The target was a DUF3783 domain-containing protein from Clostridium: MVDKKVLLAYGLANKDLNILKTFNKEYIIVKDNMIGTKIENLINEVEILPSEKSIPKEKIILINGYSNKEVDVLIKIIRGAMGKRVIIAVITENSNSWTFDYLATEHLIKERDWYKKNNK

The starting binder was a nanobody, numbered here sequentially along its chain: DVQLVESGGGSVQAGGSLRLSCAASGKTFIIKIMGWFRQAPGKEREGVAAGSRRDGSTYYADSVKGRFTVSLDNAENTVYLQMNSLKPEDTALYYCAAKYHSVSVNLAAGLYDYWGQGTQVTVSS

The predicted pose of the binder on its target:
Amino acid sequence: MVDKKVLLAYGLANKDLNILKTFNKEYIIVKDNMIGTKIENLINEVEILPSEKSIPKEKIILINGYSNKEVDVLIKIIRGAMGKRVIIAVITENSNSWTFDYLATEHLIKERDWYKKNNK
Amino acid sequence: DVQLVESGGGSVQAGGSLRLSCAASGKTFIIKIMGWFRQAPGKEREGVAAGSRRDGSTYYADSVKGRFTVSLDNAENTVYLQMNSLKPEDTALYYCAAKYHSVSVNLAAGLYDYWGQGTQVTVSS
């Protein structure tokens, strides 16, 4: 389950979605109505719960099941093709039980915004 | 801004021990994960060990598991690498690295936001 090689993608415009398709890697598009679903359930495509929640509009790609070397390659490909504004993270056992909206808001977006505010 | 400064490198005979330190300064409260990478001449940089300031979890490369221990002193904004049973193949420039995202304790170099200048470790046979 945790070892399934898959990318979870959120917030990509059509240009970036077309680029994602060229990677020839398994991916799942996380739509706005899916963000209340646990990461592990998104990965396994089970118990996808409708949600009316919203999060800030950000490009997010979560990487699951790849080795550290494979992740480094994927990071270079994603940043080269989609730019450096895309938030990239790796799913771990600690994070796969969180919902997508929690991981995105409380860890990815909040931490990125804090970094930008304090690194100027 | 965040700055990382490594220390503790040096030369040691095989079987020996060294302890590396990395002190973070500046806006250190934004750092969530600190870790160690190394690069030997002619080789790609590889991850060694990392630890989370959030929950204390750690991750080790298979090649150092059982011999190296990463630890964090959050009060001093310092990460340590205790290296025991050193081998000649551990010879490398060791880099301290840190990142502001808390979600993954991993050894993917591309996810680390801050880097030190490195400290040399030389293990002679």

The site was largely helical. The binder's CDR3 loop reached from target residues N68 to R79, across a strand bearing I88 and V90, to the stretch from H107 to N119, where CDR1 also met W114, Y115 and N118. All structures and binding outcomes here were computed predictions, not measurements. Each candidate carried one change to the parent sequence, the best binder up to that point.

## Candidate 1: G110L

Predicted binding deteriorated sharply after G110L. The glycine backbone had hydrogen-bonded to target D72 and R79, whereas the candidate could not be placed reliably. Leucine retains those backbone groups, so the contacts alone did not explain the loss.

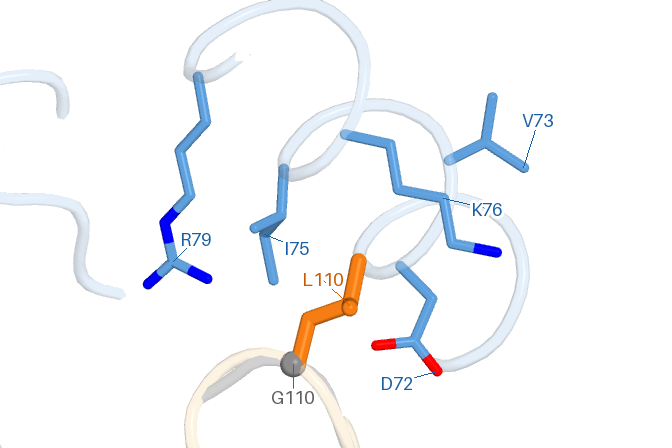
G110L overlaid on the parent pose near target D72, I75, K76 and R79, with the old side chain gray, the new one orange and target residues blue. These views use one predicted model apiece and draw its polar contacts as dashes; some don't hold up in repeat predictions, and the text doesn't count them.

## Candidate 2: S104Y

The S104Y change greatly decreased the binder's predicted affinity. Serine had rested against V90 on the target strand, and no dependable complex emerged with tyrosine. The ring probably needed more room than this position offered.

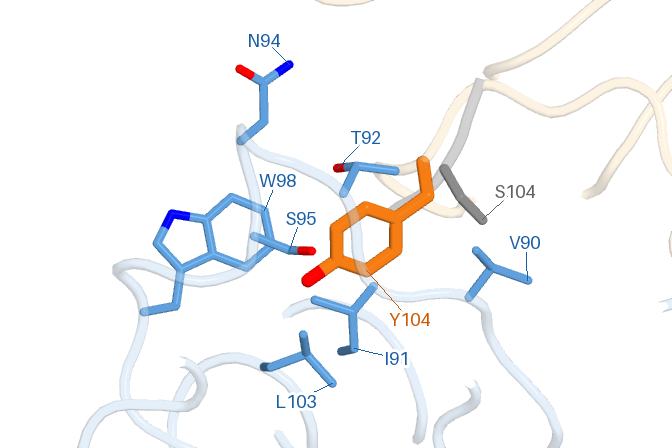
S104Y overlaid on the parent pose near target V90, T92 and W98.

## Candidate 3: S102T

What S102T did was reduce modelled binding severely. Serine had hydrogen-bonded to target H107 and E111, also holding the latter through its backbone. Threonine kept a hydroxyl yet left the binding mode uncertain, suggesting that its extra methyl disturbed a close polar fit.

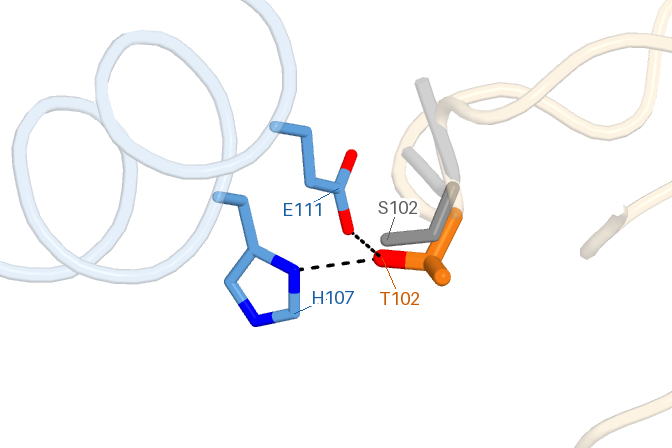
S102T beside target H107 and E111.

## Candidate 4: Y100L

The computed effect of Y100L on binding was strongly detrimental. Tyrosine had lain against target E111, R112 and Y115. The candidate had no convincing placement, perhaps because leucine could not cover this helical surface as a broad, flat ring did.

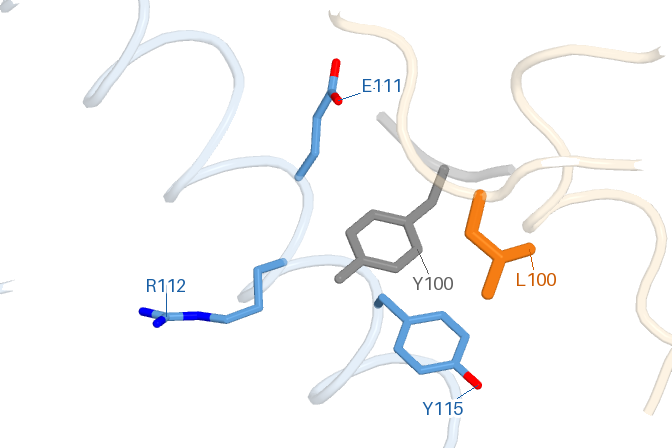
Y100L with target E111, R112 and Y115.

## Candidate 5: Y114L

Variant Y114L was predicted to be affinity-lowering. The binder's tyrosine had touched target Y115 and hydrogen-bonded to N119. Leucine offered neither ring nor hydroxyl, a plausible cause of the decline, although its own contacts remained unresolved.

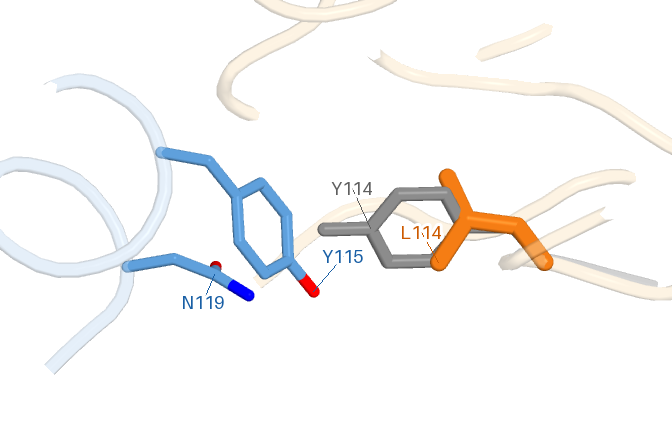
Y114L beside target Y115 and N119.

## Candidate 6: L111P

According to the prediction, the L111P variant bound far worse than the parent sequence. Leucine had nestled against target I75 and I88, and proline yielded no trustworthy arrangement. It may have both shortened this hydrophobic reach and distorted the loop.

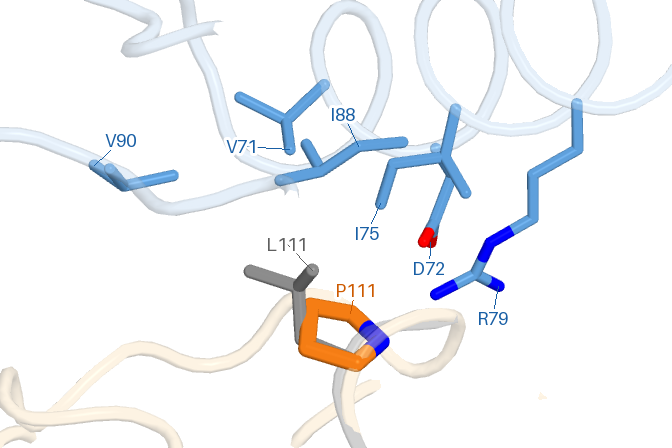
L111P overlaid on the parent pose near target I75, I88 and V90.

## Candidate 7: S102R

Modelled binding deteriorated after S102R. Serine's hydrogen bonds to target H107 and E111 gave way to an ill-defined interface. Arginine could in principle pair with the glutamate, but was probably too long to reproduce serine's geometry.

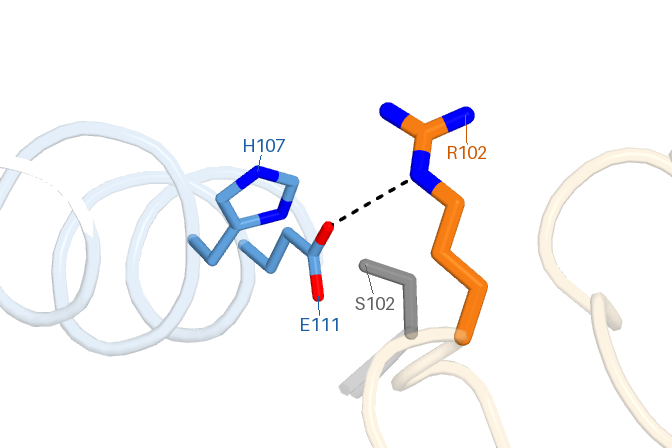
S102R with target H107 and E111.

## Candidate 8: L107P

The L107P change cut predicted affinity steeply. Leucine had met target N68 through both packing and a backbone hydrogen bond. Proline lacks an amide hydrogen and restricts the backbone, and either feature might explain why no credible complex appeared.

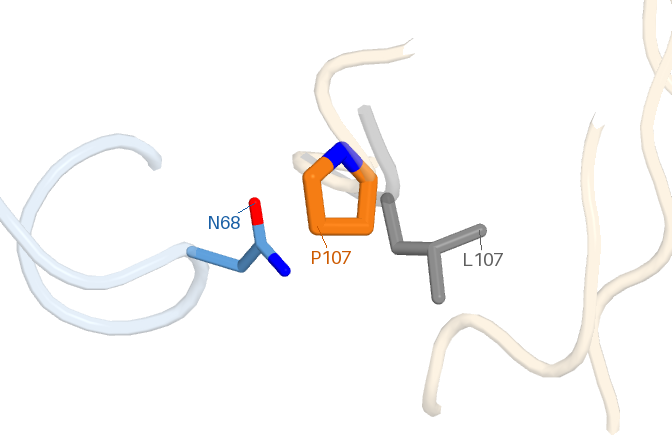
L107P overlaid on the parent pose beside target N68.

## Candidate 9: Y59V

Y59V left expected binding essentially as it was. This CDR2 tyrosine had only grazed target N68, and valine made no persistent contact, so little seemed to be at stake. The starting binder remained the parent sequence.

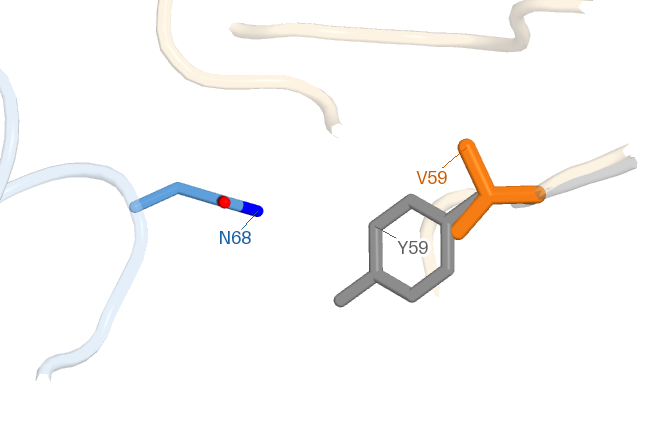
Y59V near target N68.

## Candidate 10: A109S

The predicted effect of A109S on binding was favorable. Serine preserved alanine's backbone hydrogen bond to target D72 and added a side-chain bond to the same residue. A small hydroxyl donor suits a carboxylate, which probably accounted for the gain. Elsewhere, binder R54 came against target H107 as binder V103 lost that contact. The change was carried forward.

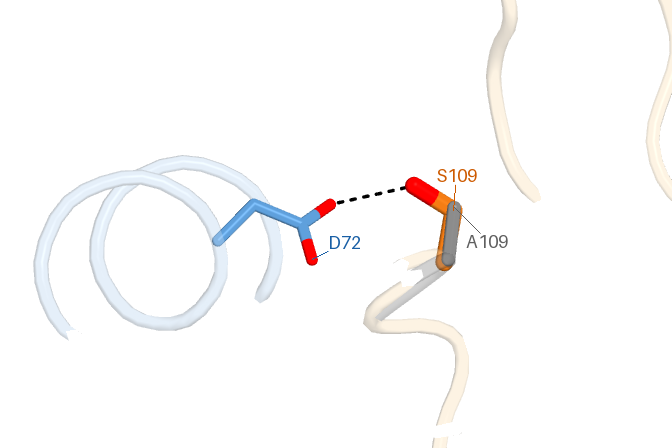
A109S beside target D72.

## Candidate 11: K32E

Variant K32E was computed to be strongly affinity-lowering. The CDR1 lysine had merely brushed target E111, and the candidate's orientation was uncertain. So slight a contact explained little, but reversing the charge may have turned attraction to that glutamate into repulsion.

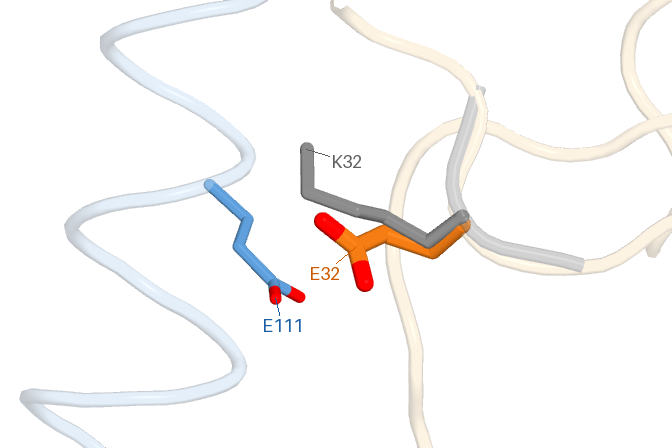
K32E overlaid on the parent pose near target E111.

## Candidate 12: D113Q

In the prediction, the D113Q variant bound better than the parent sequence. Aspartate had made no lasting contact, whereas glutamine lay against target Y115, plausibly helped by its longer, neutral side chain. Binder V103 regained target H107 and also met L108, while binder H101 lost a hydrogen bond to the backbone of target H107. D113Q joined A109S in the parent sequence.

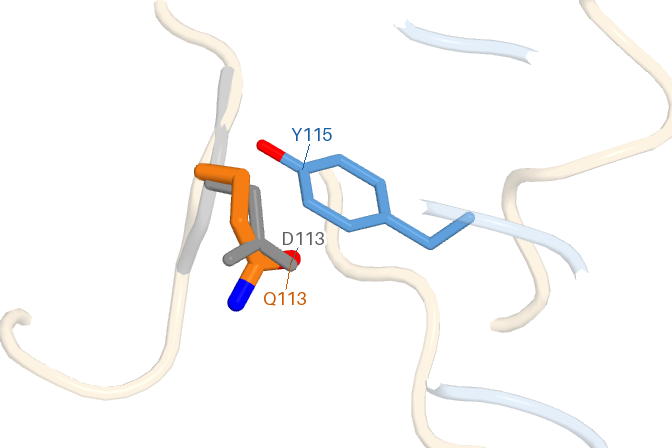
D113Q beside target Y115.

## Candidate 13: A108R

Computed binding deteriorated greatly after A108R. Alanine's methyl had sat against target V71, and arginine gave no reliable fit. A long, charged side chain was probably hard to accommodate at this close, nonpolar contact.

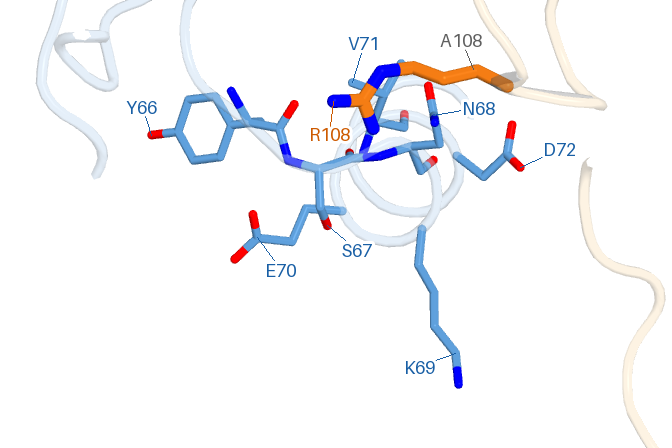
A108R overlaid on the parent pose near target N68, V71 and D72.

## Candidate 14: G110L

Made again, now alongside A109S and D113Q, the G110L change increased predicted affinity. Leucine kept the backbone hydrogen bonds to target D72 and R79 and added packing against D72, I75 and K76, covering helix surface that glycine could not. It was retained.

The same change had been heavily penalized in the starting binder. The neighboring binder residue S109 may have steadied the loop, but D113Q was also present, and no candidate separated their contributions.

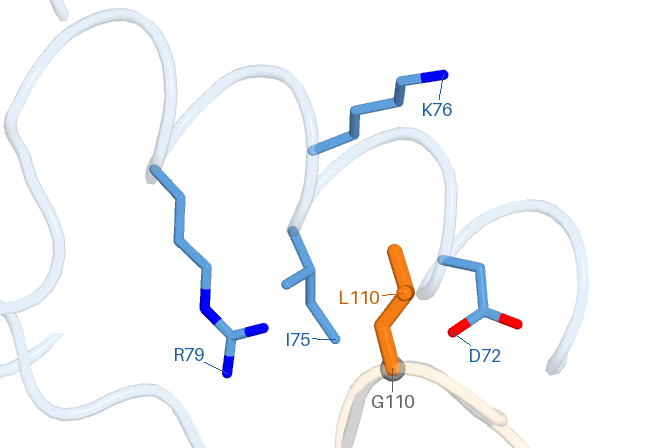
G110L with target D72, I75, K76 and R79.

## Candidate 15: A108Q

What A108Q did was weaken modelled binding drastically. Alanine's contact with target V71 was replaced by no clear binding mode. Since neutral glutamine fared as arginine had, size seemed a likelier obstacle than charge alone.

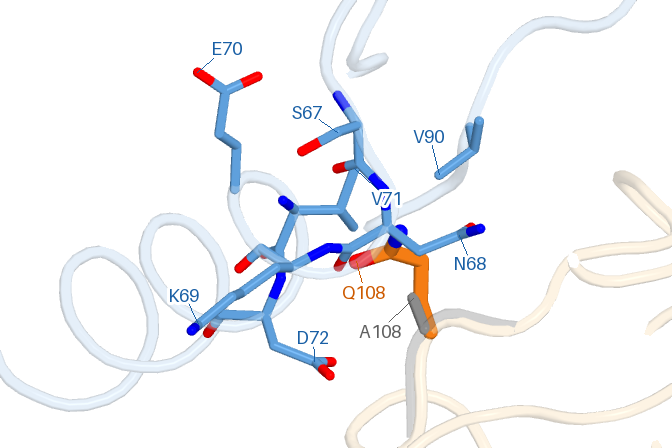
A108Q overlaid on the parent pose near target N68, V71, D72 and V90.

## Candidate 16: I30T

The effect of I30T on predicted binding was highly detrimental. In the parent sequence, this CDR1 isoleucine had pressed against target W114 and N118. Threonine only skimmed those residues and nearby Y115 and N119, and binder Q113 lost its contact with target Y115. The smaller, more polar side chain apparently loosened this aromatic end of the interface.

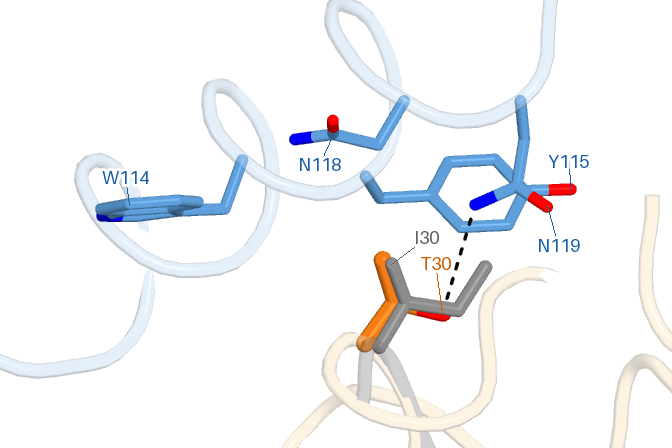
I30T with target W114, Y115, N118 and N119.

## Candidate 17: S102G

Variant S102G was predicted to lower affinity severely. Glycine removed the hydroxyl that had bonded to target H107 and E111, and the complex became poorly defined. Together with the threonine and arginine results, this suggested a need for both serine's hydroxyl and its compact shape.

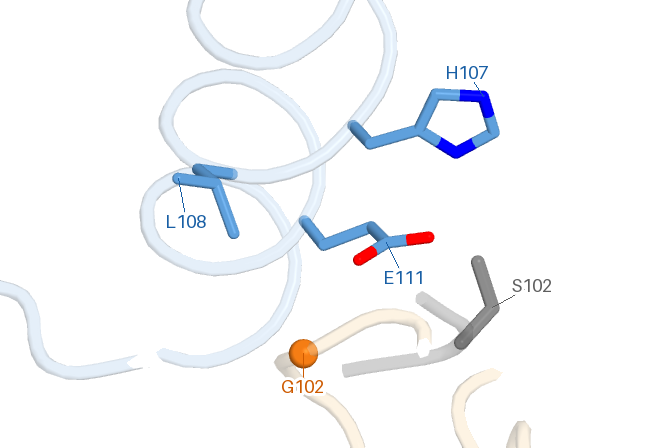
S102G overlaid on the parent pose near target H107, L108 and E111.

## The resulting binder and the target's preferences

The best design combined A109S, G110L and D113Q: DVQLVESGGGSVQAGGSLRLSCAASGKTFIIKIMGWFRQAPGKEREGVAAGSRRDGSTYYADSVKGRFTVSLDNAENTVYLQMNSLKPEDTALYYCAAKYHSVSVNLASLLYQYWGQGTQVTVSS

It was predicted to bind far better than the starting binder, with moderate confidence in the modelled interface. That interface also included a salt bridge from binder framework residue E44 to target K69.

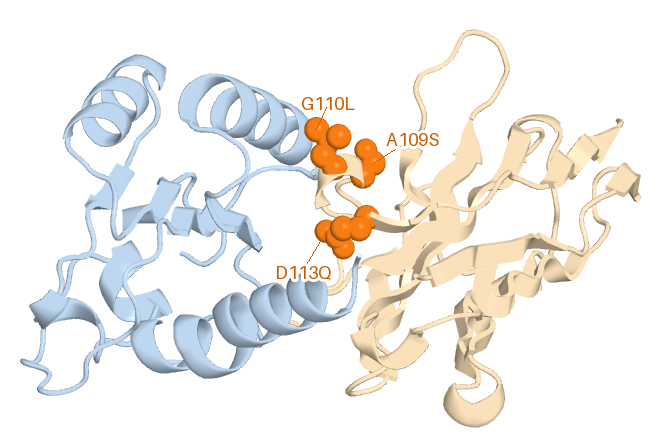
The final complex, with the target pale blue, the binder pale orange and the side chains changed by A109S, G110L and D113Q as orange spheres.

The predictions favored an interface carried mainly by CDR3, with small hydroxyl groups facing the target's acids: binder S102 at E111 and neighboring H107, and binder S109 at D72. Compact residues were preferred at binder positions 104 and 108, opposite target V90 and V71. Leucines at 107 and 111 suited the helix bearing target N68 and I75, as did leucine at 110, though only in the parent sequence carrying S109 and Q113. Around target W114 and Y115, the preference was for aromatic rings at binder positions 100 and 114, hydrophobic isoleucine at 30 and neutral glutamine at 113.

The predictions argued against bulk at binder positions 104 and 108, proline at 107 and 111, negative charge at 32, smaller side chains at 30, 100 and 114, and every tested replacement for serine at 102.